Nanobody design against a Micrococcaceae zinc-finger protein

A phenylalanine, set on a strand just after two lysines, is the landmark of this site on a ubiquitin-hydrolase Zn-finger-containing protein from Micrococcaceae. The binder is a 125-residue nanobody. Every structure and outcome here is computed, and nothing has been measured.

Target sequence: MENRSNNRPIPGISLSSVPSGTGCLECLSGAEPGWWVHLRRCAQCGHIGCCDSSPSQHASAHARTLGHPVITSYEPEEDWFYETNTKKFFRGPRLPDPQSRPLEQPVPAPAEKVPTDWRERIHR

Starting nanobody: DVQLVESGGGLVNPGGSLRLSCAASGRTFSRYSMGWFRQAPGKEREFVVAIRSDGTTFDAVSLEGRFTISRDNAKNTVYLQINSLRPEDTAVYYCASDRDYYGSDFPDEKYYEYWGQGTLVTVSS

In silico complex, binder last:
Amino acid sequence: MENRSNNRPIPGISLSSVPSGTGCLECLSGAEPGWWVHLRRCAQCGHIGCCDSSPSQHASAHARTLGHPVITSYEPEEDWFYETNTKKFFRGPRLPDPQSRPLEQPVPAPAEKVPTDWRERIHR
Amino acid sequence: DVQLVESGGGLVNPGGSLRLSCAASGRTFSRYSMGWFRQAPGKEREFVVAIRSDGTTFDAVSLEGRFTISRDNAKNTVYLQINSLRPEDTAVYYCASDRDYYGSDFPDEKYYEYWGQGTLVTVSS
């Protein structure tokens, strides 16, 4: 059966967008402090960025800067989408694989950059 | 010990309104995110609304803005205002408090560490 959401344009979502990688693009490219809690996937271009609880909040910064307001979780077994301007959650279409970060990747990550007091450094 | 106790459920007519309360003890909830979830008979528990410590709120598009969360930090109480009730809103409603290190904008129940026992809302036909 065809996924009915895949048969019509959805604002801010590209059904061909491929994830940029396995971790936050900016953190892995040298942005400090370089670690993240959870990952988000831009539904329009596939940018993988760190969540709002993470020190750097790169996914939200990408959404604002690029005008790509729709993100989805890049965490295993999560299927929610989020529209950053309206702050509303919804179920969206299946995007191209991979559906999540690698299962073996720790939370927070990458392990070598995570400070021992990281719980005091997240955003609530 | 953290405890969350929901109240205010009951039988209401379609189109009516209801306000649920969630009394919290054992932590200062003004510093944490709080959320409401619901579970209809035979269905998975689903996200309804959440409120972050800074007062920012989040809701599900499918609920069409009929559900509003608010908090009274002096009373350690969180509220859920439900308007324009429909039969499909019949469910057990749960209050939840988030886990410290997973953030507050996730609709997934696994990020909430503490849960109330729930309060039943029935919308008659």
């Amino acid at each position: 059966m065809e996924n009915r959401s895949n048969n019509r344009p959805i604002p801010g979502i590209s059904l061909s967008s491929v994830p940029s990688g396995t971790g936050c693009l900016e953190c892995l490219s040298g942005a400090e402090p370089g670690w993240w809690v959870h990952l988000r996937r831009c539904a329009q271009c596939g940018h993988i960025g760190c969540c709002d609880s993470s020190p750097s909040q790169h996914a939200s910064a990408h959404a604002r800067t690029l005008g790509h307001p729709v993100i989805t979780s890049y965490e295993p077994e999560e299927d929610w989408f989020y529209e950053t301007n309206t702050k509303k959650f919804f179920r969206g279409p299946r995007l191209p694989d991979p559906q999540s970060r690698p299962l073996e990747q720790p939370v927070p990550a990458p392990a070598e950059k995570v400070p021992t007091d990281w719980r005091e450094r997240i955003h609530r | 010990d953290v405890q969350l106790v929901e109240s205010g459920g009951g039988l209401v007519n379609p189109g009516g309104s209801l306000r649920l309360s969630c009394a919290a003890s054992g932590r200062t909830f003004s510093r944490y995110s709080m959320g409401w979830f619901r579970q209809a008979p035979g269905k998975e528990r689903e996200f309804v609304v959440a409120i972050r410590s800074d007062g920012t709120t989040f809701d599900a598009v499918s609920l069409e803005g009929r559900f509003t969360i608010s908090r009274d930090n002096a009373k350690n109480t969180v509220y859920l205002q439900i308007n324009s009730l429909r039969p499909e809103d019949t469910a057990v409603y749960y209050c939840a408090s988030d886990r410290d290190y997973y953030g507050s904008d996730f609709p997934d129940e696994k990020y909430y560490e503490y849960w109330g026992q729930g309060t039943l809302v029935t919308v008659s036909s």

Numbering is sequential along each chain, with no antibody scheme. That phenylalanine is target F89. At the start, the binder's framework and CDR2 lie along target K87 to F90, while CDR3 reaches across target H38, R40, E78 and W80 to the C-terminal R124. All mutations are in the binder, and each variant is built on and compared with the best design so far.

1. What does Y112→I do in CDR3? It is expected to hurt badly. Y112 has no lasting contact with the target, yet with isoleucine the binder cannot be placed reliably. Contacts do not explain this; the ring may support the loop's shape.

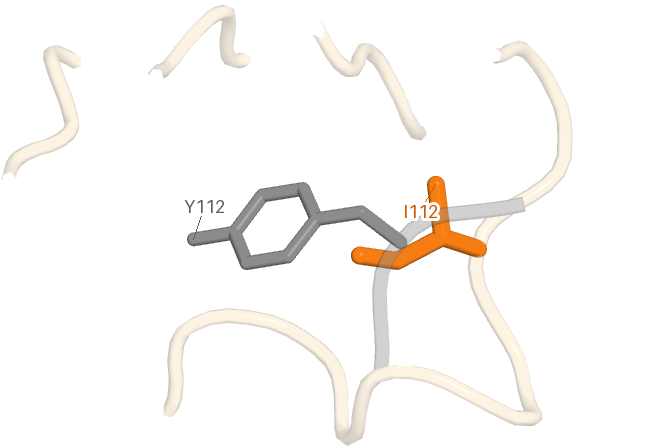
Y112→I, with no target residue near enough to draw, in the close-up colours of gray for old side chains, orange for new and blue for the target. Throughout, dashed lines are the polar contacts of just the one model drawn; the description keeps to bonds found in a majority of the models.

2. How does F58→D + D100→Y + P107→W fare? The set is expected to hurt. In CDR2, F58 lay against target Y82, K87 and F89, whereas D58 pairs with target R119. Position 100 trades a salt bridge with target R124 for contact with W80, and position 107 leaves target W80 and F89 for V37, S53, I122 and R124. The binder has moved to another pose, and no single mutation can be blamed.

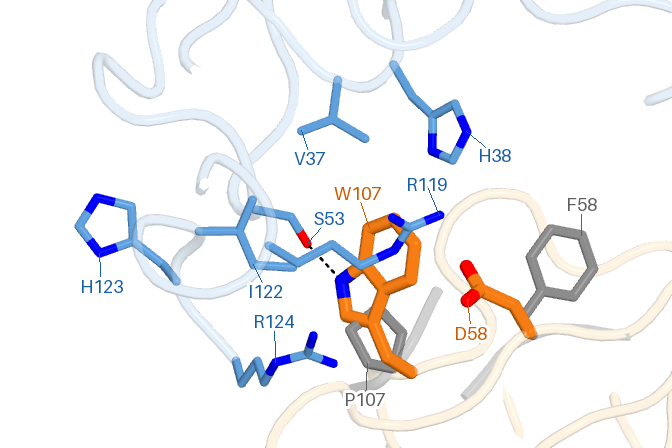
P107→W and F58→D, with the old binder laid onto the new pose, near target V37, S53, R119, I122 and R124.

3. Does R52→K matter in CDR2? It is expected to make little difference, and is not kept. Arginine grazes target D52 and R124, and lysine only R124, so a similar charge at the rim changes little.

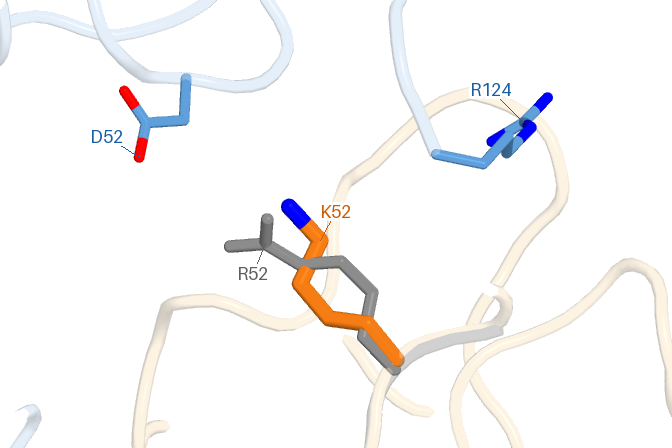
R52→K beside target D52 and R124.

4. What about R52→K + S104→D + F106→L? This is expected to help, and becomes the best design so far. K52 stays peripheral. S104 only brushed target S53, but D104 forms a salt bridge with target R40, despite the like charge of target D52 nearby. F106 covered target H38, R40 and W80; L106 rests on target F89 instead, and binder D105 gains a hydrogen bond to target H38. Since R52→K was neutral alone, the CDR3 pair probably supplies the gain, in unknown shares.

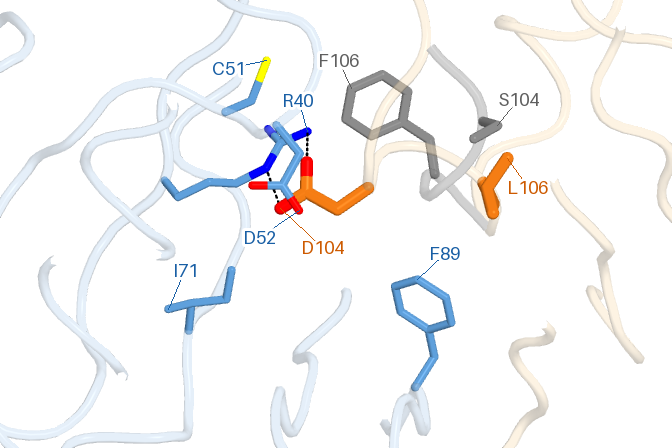
S104→D and F106→L, with the old binder laid onto the new pose, near target R40, C51, D52 and F89.

5. Can Y111→R serve opposite the target's acidic E78? It is expected to hurt greatly. The tyrosine lies against target H38 and E78 and hydrogen-bonds to the latter, while arginine hardly reaches H38 and forms no salt bridge. Binder D104 gains contacts, but F47, D105 and P107 lose theirs with target F89, H38 and W80, respectively. The ring's fit seems to matter more than charge.

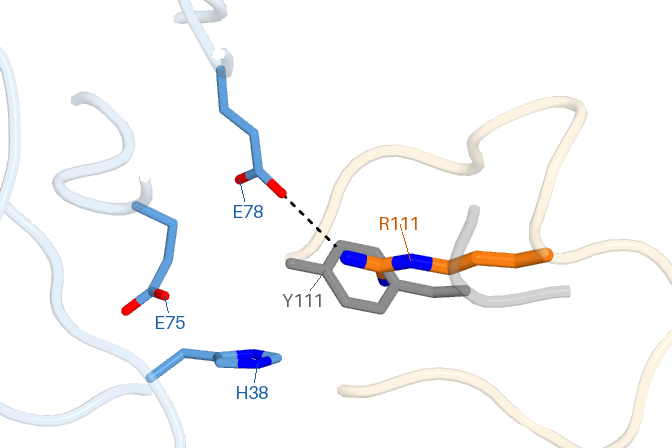
Y111→R near target H38, E75 and E78.

6. What follows from R31→D + F58→L + D105→E? The trio is expected to hurt severely. Position 31, in CDR1, loses a faint touch on target R124, and L58 keeps the phenylalanine's partners. E105 still binds target H38 and R40 in the model, but the longer acid approaches target E78, and binder L106 leaves target F89. Repulsion and lost packing are plausible causes.

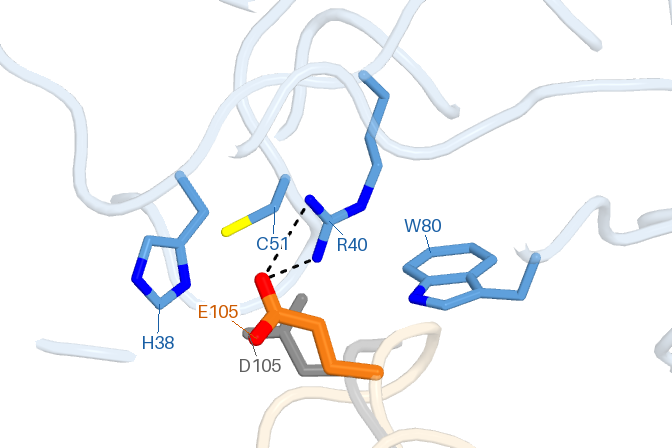
D105→E among target H38, R40, C51 and W80.

7. How does R99→F affect CDR3? It is expected to hurt. R99 has no persistent target contact, and phenylalanine merely skims target R124. Binder Y102 and D104 gain contacts with target R124 and Y82, but L106 again comes off target F89, which suggests an unfavorable shift in the loop.

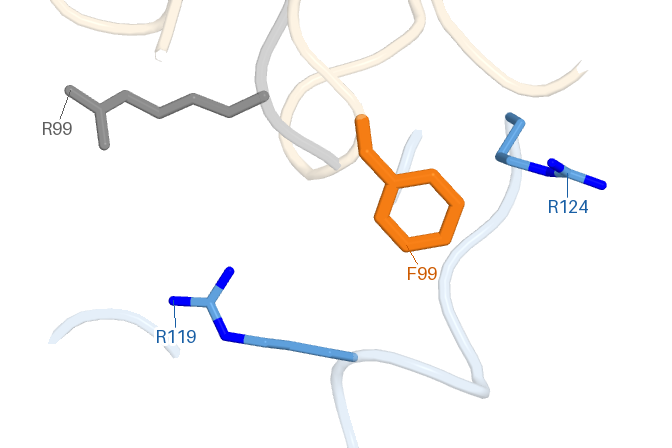
R99→F near target R119 and R124.

8. Where does F58→Y + D105→N + Y111→L lead? This variant is expected to hurt a great deal. Y58 keeps the same neighbors. N105 hydrogen-bonds to target H38 and R40 but has no charge for a salt bridge, and L111 touches target H38 while giving up E78. The bridges from binder D100 to target R124 and binder K110 to target E78 also vanish, so the cost probably lies in CDR3's polar network.

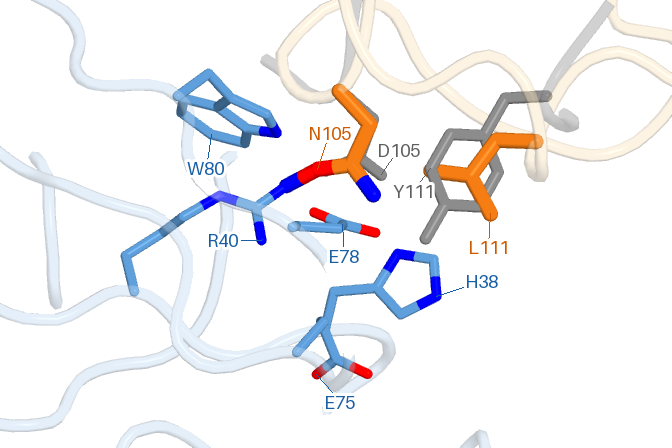
D105→N and Y111→L near target H38, R40, E78 and W80.

9. And F58→L + G103→H + K110→S? These are expected to hurt heavily. Beforehand, F58 covers target Y82, K87 and F89, G103's backbone hydrogen-bonds to target S53, and K110 pairs with target E78. Afterwards no dependable pose emerges, so the mutations cannot be judged separately.

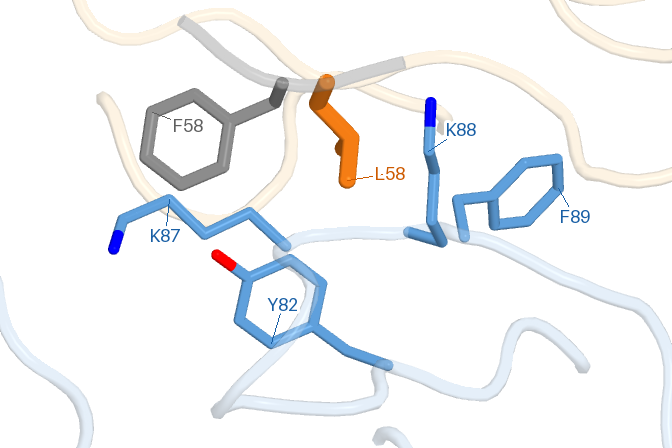
F58→L near target Y82, K87, K88 and F89.

10. What comes of P107→A + Y111→K? The pair is expected to hurt sharply. Proline touches both W80 and F89 on the target, and alanine only F89. K111 holds none of the tyrosine's contacts with target H38 and E78, and the salt bridges of binder D100 and K110 disappear. Both rings may help to seat CDR3.

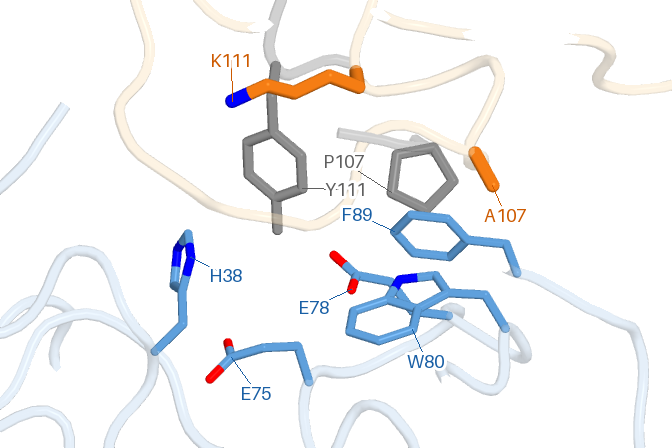
Y111→K and P107→A near target H38, E78, W80 and F89.

11. What happens with F58→A alone? It is expected to help, giving a new best design so far. Alanine gives up target Y82 but still touches K87 and F89. Binder D59 now lies against target K88, and binder S53 hydrogen-bonds to the backbone of target R124, although binder D100 loses its bridge to that arginine. The small side chain may let CDR2 settle more comfortably against the strand.

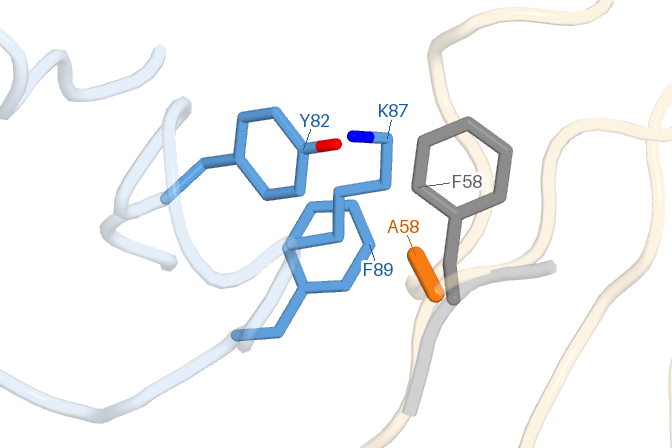
F58→A beside target Y82, K87 and F89.

12. How about A58→M + Y102→R? Together they are expected to hurt badly. Methionine reaches target Y82 but loses K87, and binder D59 loses its backbone hydrogen bond to that lysine. Position 102 abandons target V37 and H38 for S53 and R124, and binder L106 leaves target F89. Either disturbed strand pairing or the missing ring could be responsible.

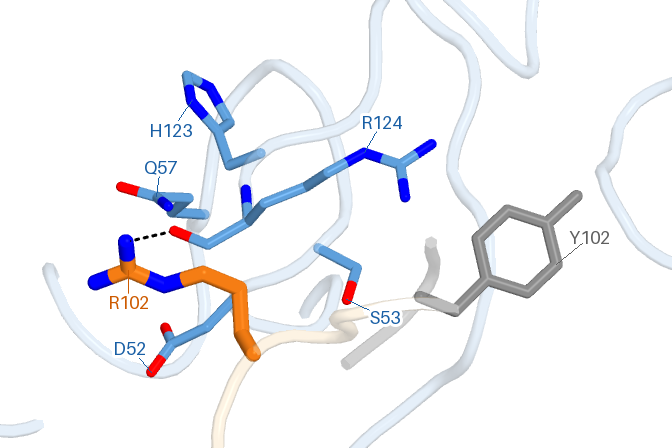
Y102→R, with the old binder laid onto the new pose, near target D52, S53, H123 and R124.

13. What is the effect of D98→N + D100→G? It is expected to help, and both mutations enter the best design so far. Position 98 stays clear of the target. D100 by now only grazes target R119 and I122, whereas G100 makes a backbone hydrogen bond to target R124. Glycine's flexibility may allow this, though N98 could contribute from within the loop. Binder R31 also ends up near the like charge of target R124.

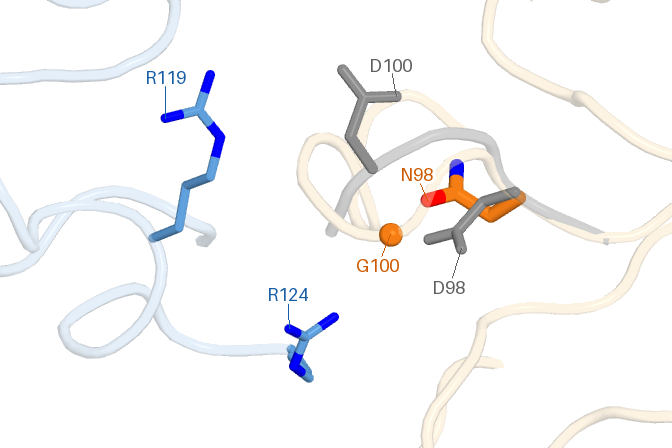
D100→G and D98→N near target R119 and R124.

14. Is R31→D + A58→V a useful exchange? It is expected to hurt greatly. D31 removes the repulsion with target R124 but makes no salt bridge. V58 touches target K87 and F89 as alanine did, yet binder S53, D59 and L106 lose packing against target R124, K88 and F89, respectively. Branched valine may crowd the strand, but R31→D is not tested alone.

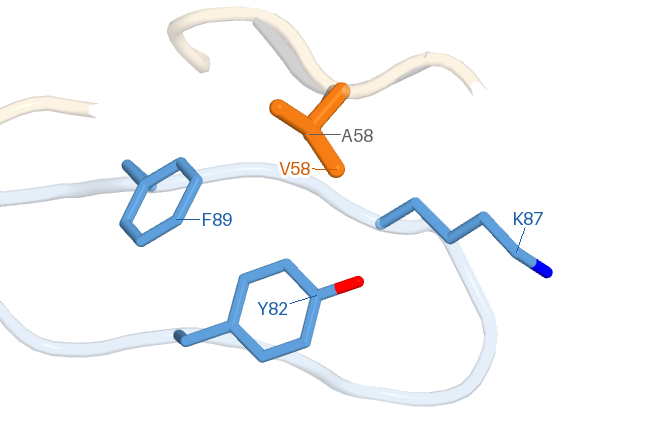
A58→V beside target Y82, K87 and F89.

15. Does G103→D suit the middle of CDR3? On its own it is expected to hurt severely. The backbone hydrogen bond to target S53 survives, but the binder's own S53 lets go of target R124, and binder Y101 leaves target W118. This turn may need glycine's freedom or its lack of bulk, which would also fit the histidine in variant 9.

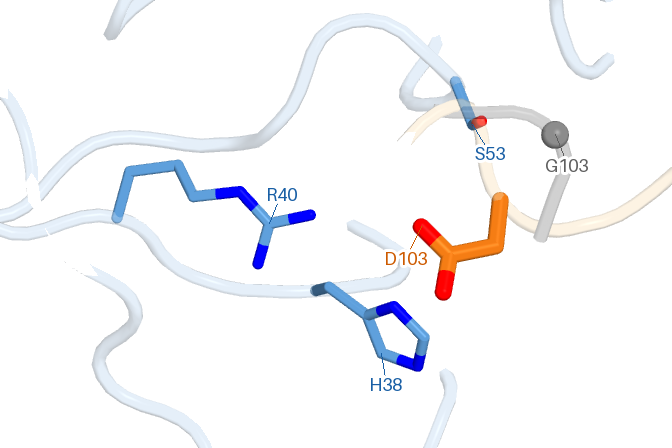
G103→D near target H38, R40 and S53.

16. What does Y102→G + D108→S bring? The combination is expected to hurt. S108 replaces a like-charge contact with target E78 by hydrogen bonds to E78 and W80. However, G102 swaps the ring's packing on target V37 and H38 for a backbone bond to target S53, and binder S53, Y101 and D104 each lose contacts. The lost packing may outweigh the new bonds.

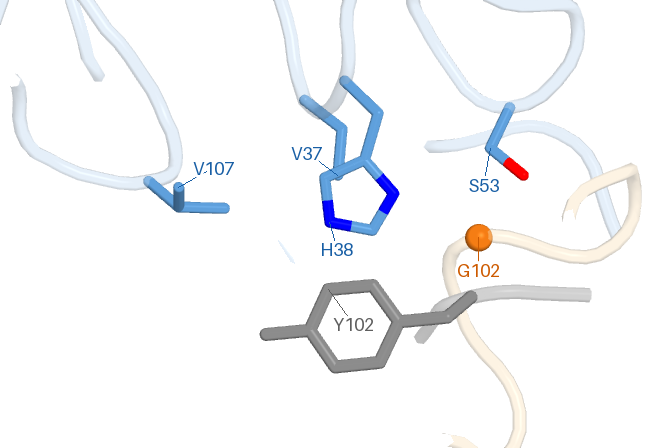
Y102→G near target V37, H38, S53 and V107.

17. How does D108→S + Y111→R compare? It is expected to hurt. S108 again hydrogen-bonds to target E78 and W80, and R111 keeps contact with target H38 while replacing tyrosine's hydrogen bond to E78 with a salt bridge. Binder R31, R99 and Y101 also gain contacts with target R124. These contacts do not explain the decline, though every variant lacking Y111 has fared worse.

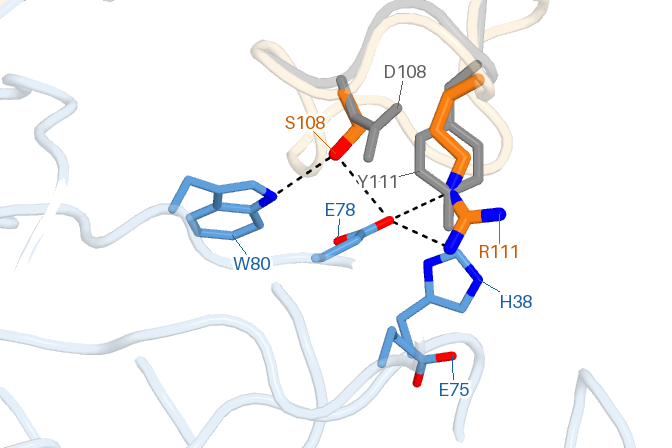
Y111→R and D108→S near target H38, E75, E78 and W80.

The overall best is variant 13, which carries R52→K + F58→A + D98→N + D100→G + S104→D + F106→L. It is predicted to be far better than the start, with a confidently modelled interface.

Final nanobody: DVQLVESGGGLVNPGGSLRLSCAASGRTFSRYSMGWFRQAPGKEREFVVAIKSDGTTADAVSLEGRFTISRDNAKNTVYLQINSLRPEDTAVYYCASNRGYYGDDLPDEKYYEYWGQGTLVTVSS

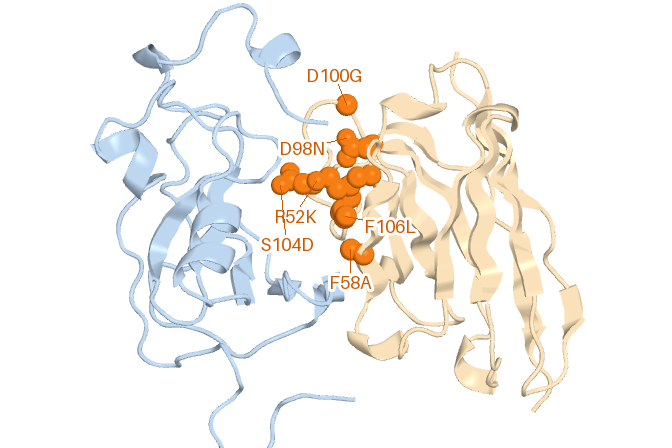
The whole final complex, with the target pale blue, the binder pale orange and side chains that differ from the start as orange spheres.

The predictions favor a binder that pairs with the target's K87 to F90 strand through the backbones of D59 and V61, with D59's acid meeting target K88 and a small alanine at 58. Target F89 suits nonpolar company from binder F47, L106 and P107, the last also covering target W80. Target R40 is best met by short acids at 104 and 105. The favored tyrosines are Y101 on target W118 and R119, Y102 on target V37 and H38, and Y111 on target H38 and E78, with binder K110 supplying the positive charge for E78. Glycines at 100 and 103 offer backbone bonds to target R124 and S53.

The same predictions argue against replacing Y111, even with a complementary charge, and against adding a side chain at 103 or restoring bulk at 58. They also discourage casual changes to R99 and Y112, which appear to matter without steadily touching the target.